The target was a Nif11-like leader peptide family natural product from Acidobacteriota.

Target sequence: MSQRSVEILIGRLMTDEQFRDQFVGDRLQAIEGFLQSGYELTETEIAALRQTSTALWAEAAEQLDPRLRKASFTR

Starting minibinder: SRVREEFRRYENLIRILLGIAVQIEDEEEKRNFIDAIENAVVRYFREDLGFSEEEIEEVRREFHRLRLEVIREAARRAASQ

Predicted complex (target, then binder):
Amino acid sequence: MSQRSVEILIGRLMTDEQFRDQFVGDRLQAIEGFLQSGYELTETEIAALRQTSTALWAEAAEQLDPRLRKASFTR
Amino acid sequence: SRVREEFRRYENLIRILLGIAVQIEDEEEKRNFIDAIENAVVRYFREDLGFSEEEIEEVRREFHRLRLEVIREAARRAASQ
Repeated sequence: MSQRSVEILIGRLMTDEQFRDQFVGDRLQAIEGFLQSGYELTETEIAALRQTSTALWAEAAEQLDPRLRKASFTR
Repeated sequence: SRVREEFRRYENLIRILLGIAVQIEDEEEKRNFIDAIENAVVRYFREDLGFSEEEIEEVRREFHRLRLEVIREAARRAASQ
């Protein structure tokens, strides 16, 4: 069932910076790699994921980057 | 509340995902995509952040607030074209 695959993909987008960067910079490769890991997406789901503009995604990814948020790290 | 504080960190991501979903023409697939976003968010808050079921209900309310905002925004853009 593709809904579970979508949930997993979204979970990676929330937590995995490397996957987010790939999704922004090489969207088709990120989707193909996800499918090759054994997950299933419908053609409609794939088309919707590909339609996300790179500029909008880059803004969202930048906001999630912990180095850029509150640049005052205290380590 | 800690729900609102933590949810705010992910709002832009969730808005983008909802923006993707509302462009799906098939109503059943659109609903399934939106449900998948909500389920992924709820799972993260429950399992990774350890929120209680009462707090998860607040997470769902925050999610539904964003869903309405995104739907209204999409409708306004369509009307202005």

All structures and effects on binding described here were computed rather than measured.

The first design carried I16M/D35Y/I37P/Y44L. On binder helix 1, I16 lay against target L56 and W57; on helix 2, D35 grazed target Q3, I37 met I10, and Y44 covered M14 and T15. With these edits, binding would probably be compromised, so the starting design remained the incumbent. M16 additionally reached target T52 and L44 reached L68, while Y35 found no steady partner. Proline disrupts helical hydrogen bonding, which made I37P my main suspect.

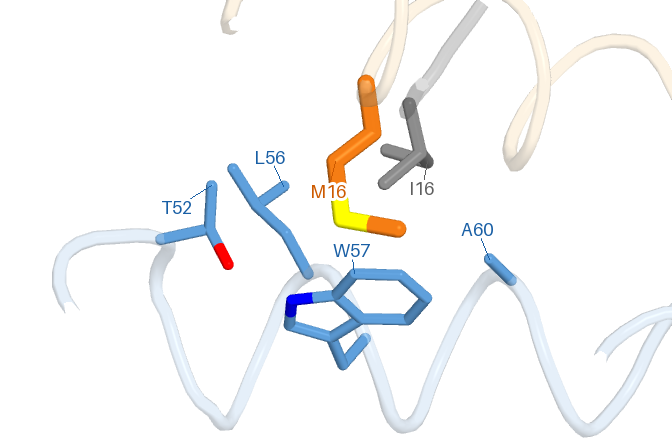
I16M, with the old side chain in gray, the new one in orange, and target T52, L56, W57 and A60 in blue. Only one of the repeated predictions is pictured each time, with dashes for its possible hydrogen bonds; the text counts only contacts that most of the models share.

I37W/Y44T changed the helix 2 residues lying over target I10 and over M14 and T15, respectively. For binding, the pair was predicted to be highly detrimental, and it was dropped. W37 still met target I10, while T44 kept M14 but lost T15. The indole may have been too bulky, though neither edit was tested alone.

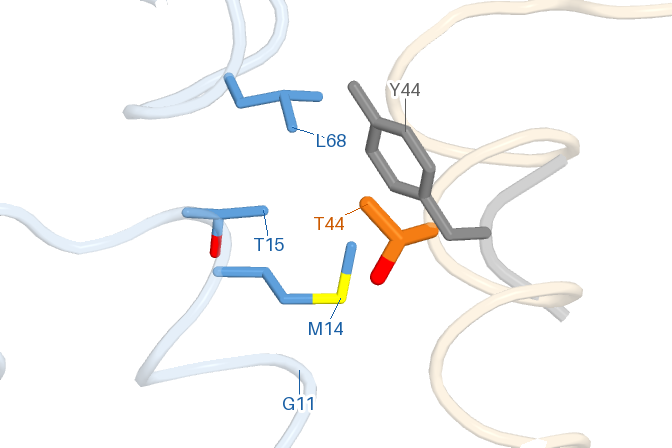
Y44T beside target G11, M14, T15 and L68.

R9V/Y44R removed a helix 1 arginine close to the like-charged target R69 and replaced the tyrosine over M14 and T15. Given these edits, the binder was expected to bind much as before, and the incumbent stayed. V9 met target D65, R67 and L68, and R44 retained both of the tyrosine's partners, suggesting that position 44 did not need a ring.

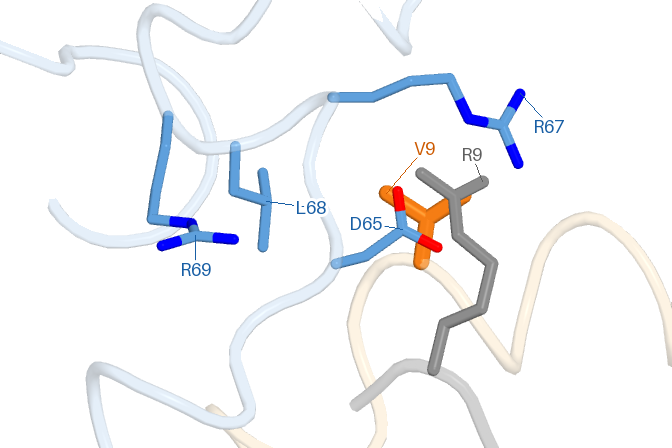
R9V with target D65, R67, L68 and R69.

Next came I16W/I24L/A40Y/Y44V. Binder I16 had rested on target L56 and W57, loop residue I24 on T44, A40 on E7 and I10, and Y44 on M14 and T15. Were these edits made, binding would probably be severely compromised; none was kept. W16 reached toward target L13 and F23, L24 added E45, Y40 spread over I10, G11 and M14, and V44 had no steady contact. The two new rings may have displaced the helices.

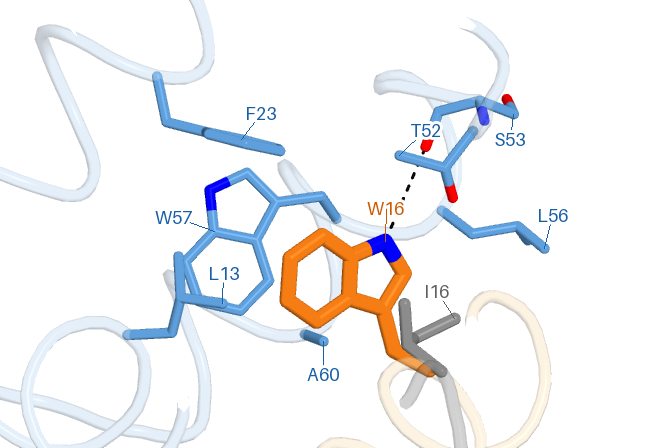
I16W among target L13, F23, T52, L56 and W57.

I16H/I20H/N39A/A40L involved both binder helices. I16 faced target L56 and W57, I20 faced A48 and T52, N39 hydrogen-bonded to E7, and A40 sat against E7 and I10. The set was computed to be strongly detrimental to binding and was discarded. The complex could not be modelled with confidence, so I could only guess that polar histidines suited this largely nonpolar surface poorly, or that leucine crowded position 40.

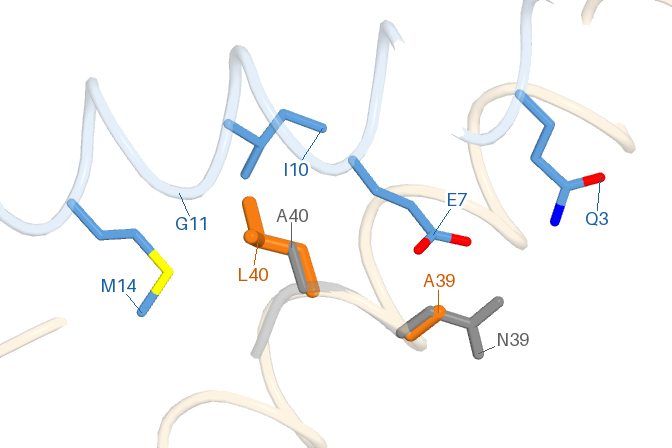
N39A/A40L laid onto the earlier design's pose, with target Q3, E7, I10, G11 and M14.

L17A/I20V/I37V/Y44V shortened four binder side chains: L17 and I37, both on target I10, I20 on A48 and T52, and Y44 on M14 and T15. So edited, the binder was predicted to bind better, and it became the incumbent. A17 only brushed target I10 and W57, but the valines kept their predecessors' partners and V20 added L49. Binder Q23 also reached target A48, and N32 gained a backbone hydrogen bond to Q3. Less bulk plausibly let the helices settle more snugly, though no single edit could claim the credit.

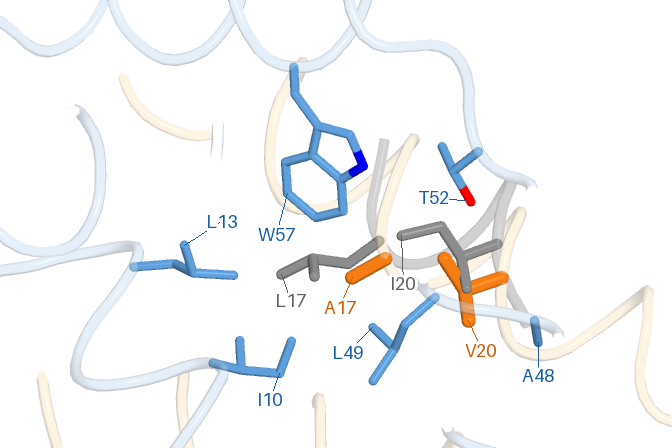
L17A/I20V with target I10, L13, A48, L49, T52 and W57.

Y10I/F33L replaced two binder aromatics, Y10 on helix 1 against target M14 and L64, and F33 on helix 2 against V6 and E45. With both replaced, modelled binding would be badly compromised, and the incumbent stood. No reliable arrangement of the complex emerged. One or both rings may have supplied a broad contact that a smaller branched chain could not.

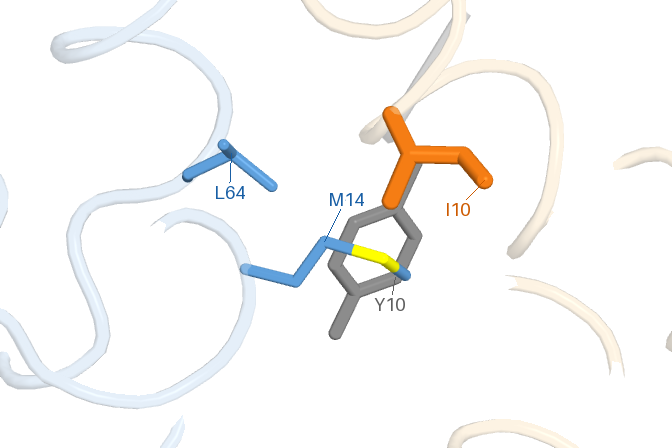
Y10I beside target M14 and L64.

In E6N/V41D, binder E6 on helix 1 had no steady partner, while V41 on helix 2 touched target M14. For predicted binding the pair was about neutral, and it was not adopted. N6 stayed free and D41 only skimmed target M14, which binder I14 now touched. Tolerance of a carboxylate suggested that position 41 was not deeply buried.

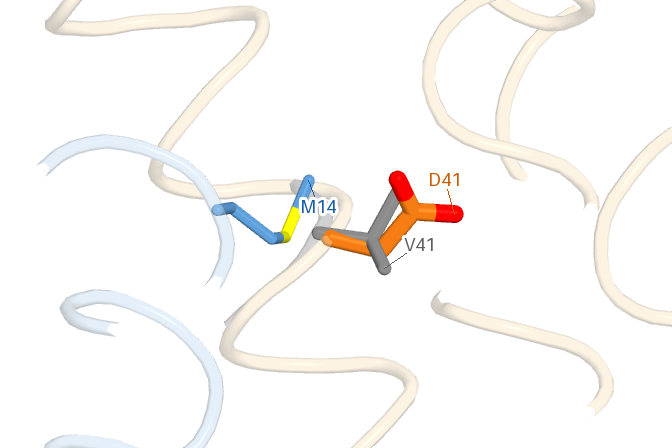
V41D next to target M14.

R9E/D48Y altered two lightly engaged binder residues, R9 near target Q63 and L64, and D48 on helix 2 near T15. With them, the binder would likely bind no differently, so the incumbent was retained. E9 made a backbone hydrogen bond to target Q63, and Y48 leaned on T15. Since arginine, valine and glutamate all appeared in comparable designs, charge at position 9 seemed unimportant.

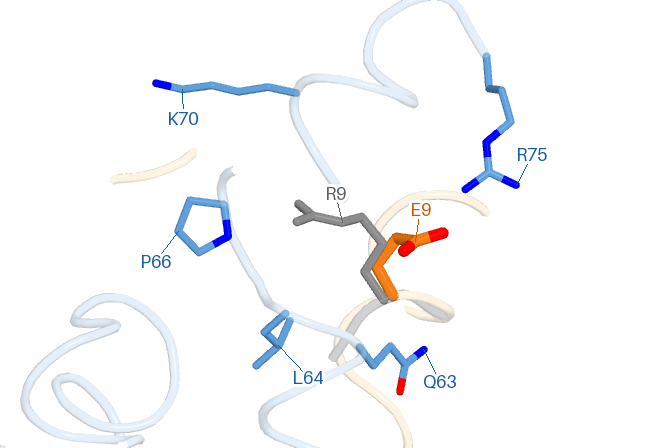
R9E with target Q63, L64, P66, K70 and R75.

Y10F/I24Y took the hydroxyl off the ring against target M14 and L64, and enlarged the loop residue on target T44. If these edits were made, binding was expected to suffer greatly, and they were left behind. F10 kept both partners and Y24 added target E45, but binder V20 lost L49, Q23 lost A48, and N32 lost its bond to Q3. The loop tyrosine may have shifted the binder, although a role for the Y10 hydroxyl remained possible.

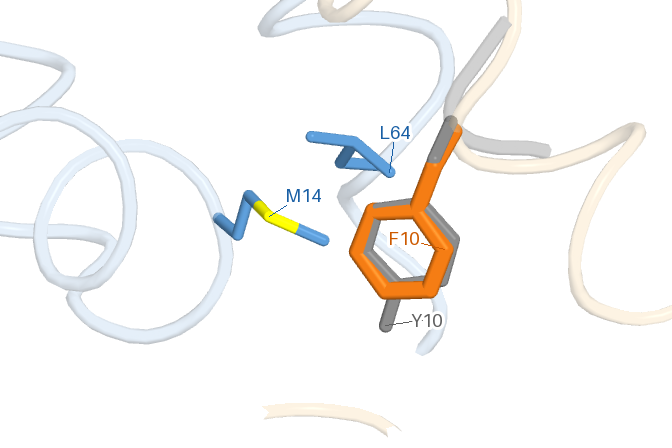
Y10F against target M14 and L64.

N12S/A36F followed. Binder N12 on helix 1 touched target A60 and hydrogen-bonded to Q63, while A36 on helix 2 sat against Q3, V6 and E7. The combination was very detrimental to computed binding and was set aside. S12 still bonded to target Q63 and F36 added R4, but binder V20 lost T52 and N32 lost its bond to Q3. I suspected that the phenyl ring wedged helix 2 away from the target.

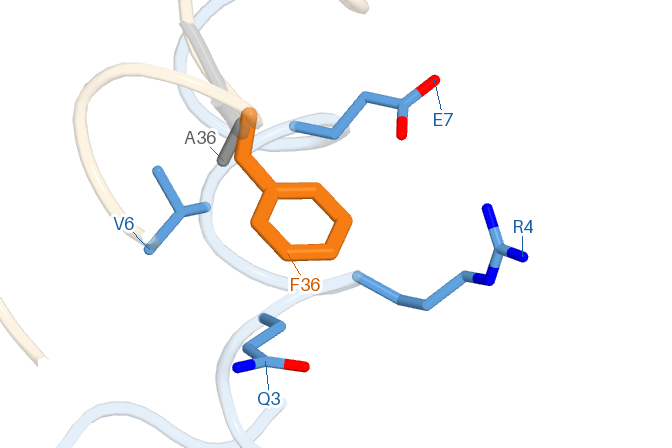
A36F with target Q3, R4, V6 and E7.

In R8P/V20L/E29M/F45Y, binder R8 had a backbone hydrogen bond to target Q63, V20 nestled among A48, L49 and T52, and E29 and F45 on helix 2 grazed T44 and M14, respectively. Given this set, the binder was predicted to bind far worse, and the incumbent held. L20 kept the valine's partners and M29 met target T42 and T44, but P8 and Y45 made no steady contact. Proline in helix 1 and extra bulk at position 20 were both plausible causes.

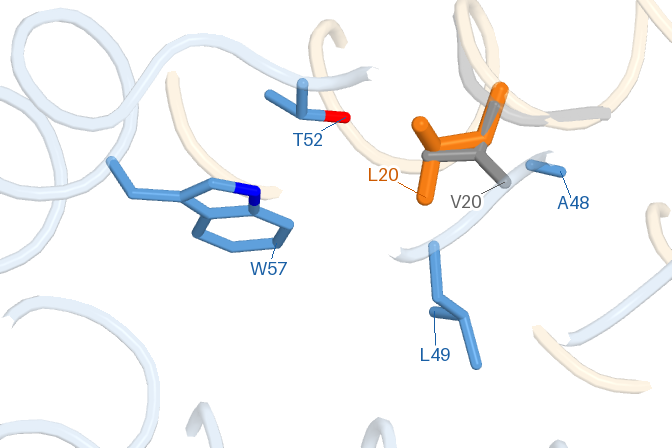
V20L among target A48, L49, T52 and W57.

N12L/I16A changed successive turns of helix 1, where N12 engaged target A60 and Q63, and I16 lay on L56 and W57. With these edits, binding was predicted to improve, and this design became the incumbent. L12 lay along target E59, A60 and Q63, with a backbone hydrogen bond to Q63, while A16 kept both of the isoleucine's partners. Leucine perhaps offered more nonpolar surface as alanine eased the fit, but their contributions were not separated.

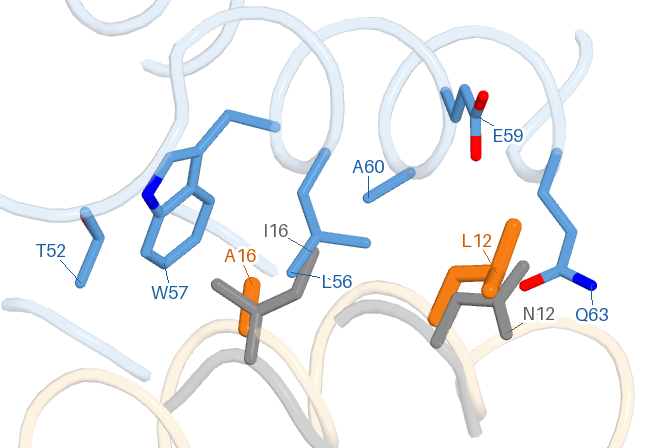
N12L/I16A with target L56, W57, E59, A60 and Q63.

V20W/D48S replaced the binder valine among target A48, L49 and T52, and the aspartate now resting on T15. For binding, the pair was modelled as severely detrimental, and it was not kept. W20 additionally reached target I10, L13, F23 and W57 and hydrogen-bonded to T52 and the A48 backbone, while S48 scarcely met T15. Those extra contacts may have reflected an oversized ring forced into the site.

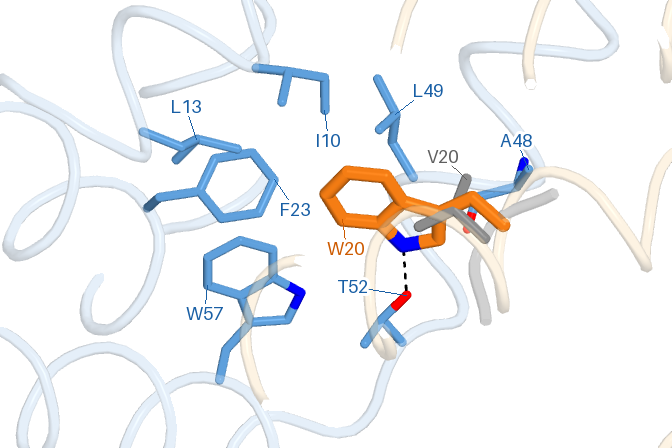
V20W among target I10, L13, F23, A48, L49, T52 and W57.

A16M/F33N lengthened the binder residue on target L56 and W57 and put an amide in place of the ring on V6 and E45. Carrying these, the binder was expected to bind much worse, so the incumbent remained. M16 gained no partners; N33 hydrogen-bonded to target E45 but lost V6, and binder V37 lost I10. The polar bond probably could not replace the hydrophobic contact, and methionine may have crowded position 16.

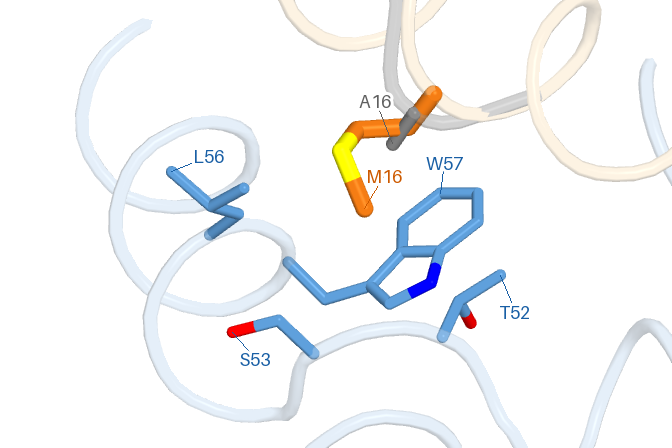
A16M beside target T52, S53, L56 and W57.

F45M/G50E involved binder F45, by then touching target M14, and a loop glycine with no steady partner. If they were made, predicted binding would be essentially untouched, and neither was carried forward. Neither new residue engaged the target steadily, and binder D48 lost T15, suggesting that this end of helix 2 contributed little.

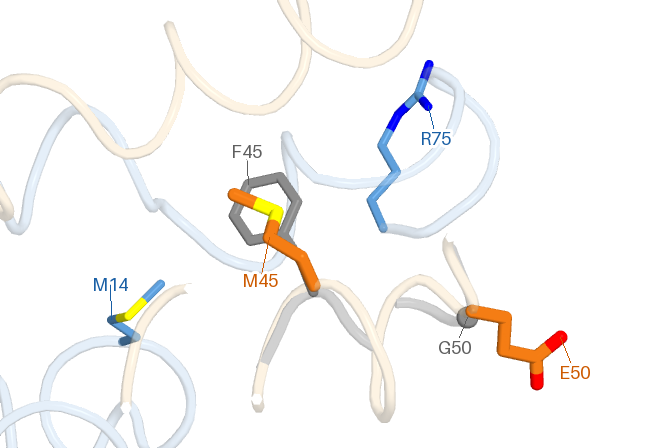
F45M/G50E with target M14 and R75.

G19E/A36G added a side chain on helix 1, where G19 grazed target T52, and removed the helix 2 methyl facing Q3, V6 and E7. The pair was computed to be beneficial for binding and gave the new incumbent. E19 lay against target L56, while G36 only brushed the alanine's partners. Binder A17 now engaged target I10, I24 reached A48, and E29 met T44, although N32 lost its bond to Q3. Glutamate may have steadied helix 1, or glycine allowed helix 2 a closer approach.

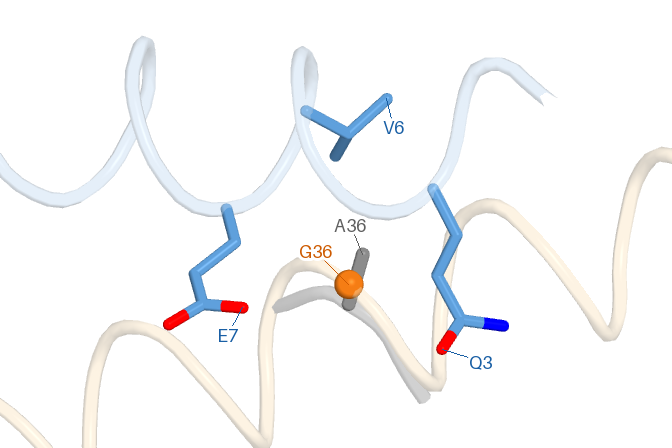
A36G opposite target Q3, V6 and E7.

R8F/Q23M changed helix 1 at R8, with its backbone hydrogen bond to target Q63, and at Q23, against A48. Given these edits, the binder was predicted to bind about equally well, and the incumbent stayed. Both contacts survived, presumably because neither depended on a particular side chain.

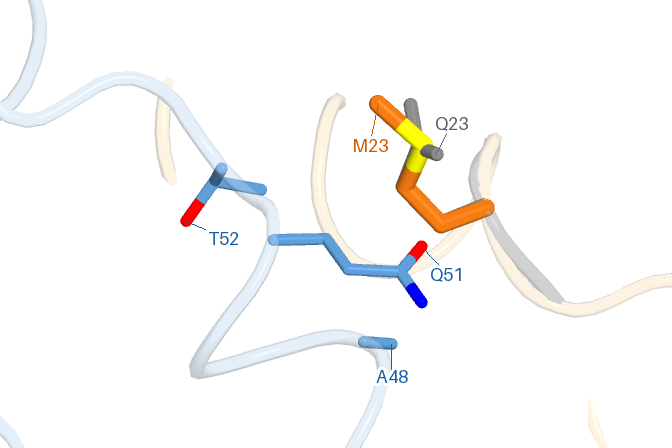
Q23M near target A48, Q51 and T52.

The best design overall thus carried N12L/I16A/L17A/G19E/I20V/A36G/I37V/Y44V. Its interface was modelled with confidence, and it was predicted to bind far better than the start.

Final sequence: SRVREEFRRYELLIRAALEVAVQIEDEEEKRNFIDGVENAVVRVFREDLGFSEEEIEEVRREFHRLRLEVIREAARRAASQ

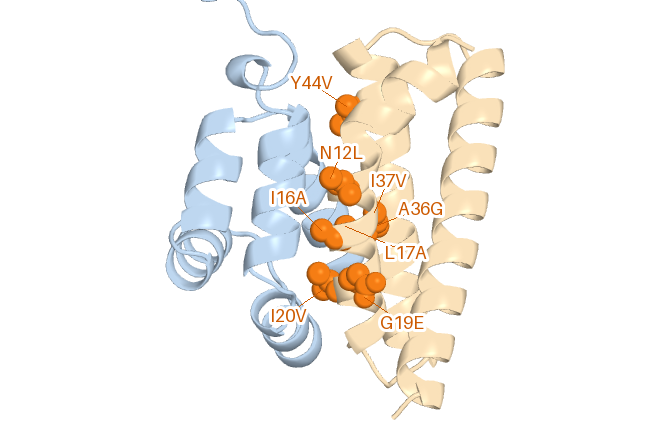
The final complex, with the target in pale blue, the binder in pale orange, and side chains that differ from the start as orange spheres.

The predictions favored two helices presenting small, mostly nonpolar residues to the target's hydrophobic surface. On binder helix 1, that meant alanine at 16 against target L56 and W57, alanine at 17 against I10, and valine at 20 among A48, L49 and T52. On helix 2, it meant glycine at 36, valine at 37 and alanine at 40 along target V6, E7 and I10, with valine sufficient at 44 over M14 and T15.

Larger side chains were favored around this center: binder Y10 on target M14 and L64, F33 on V6 and E45, L12 along E59, A60 and Q63, E19 on L56, and I24 on T44 and A48. Binder positions 9, 23, 41 and 50 appeared permissive. Because edits always came in groups, these preferences were inferences, but the predictions argued against bulk at 16, 20, 36, 37 or 40, proline within either helix, and replacement of Y10, I24 or F33. A compact fit seemed to count for more than reaching additional target residues.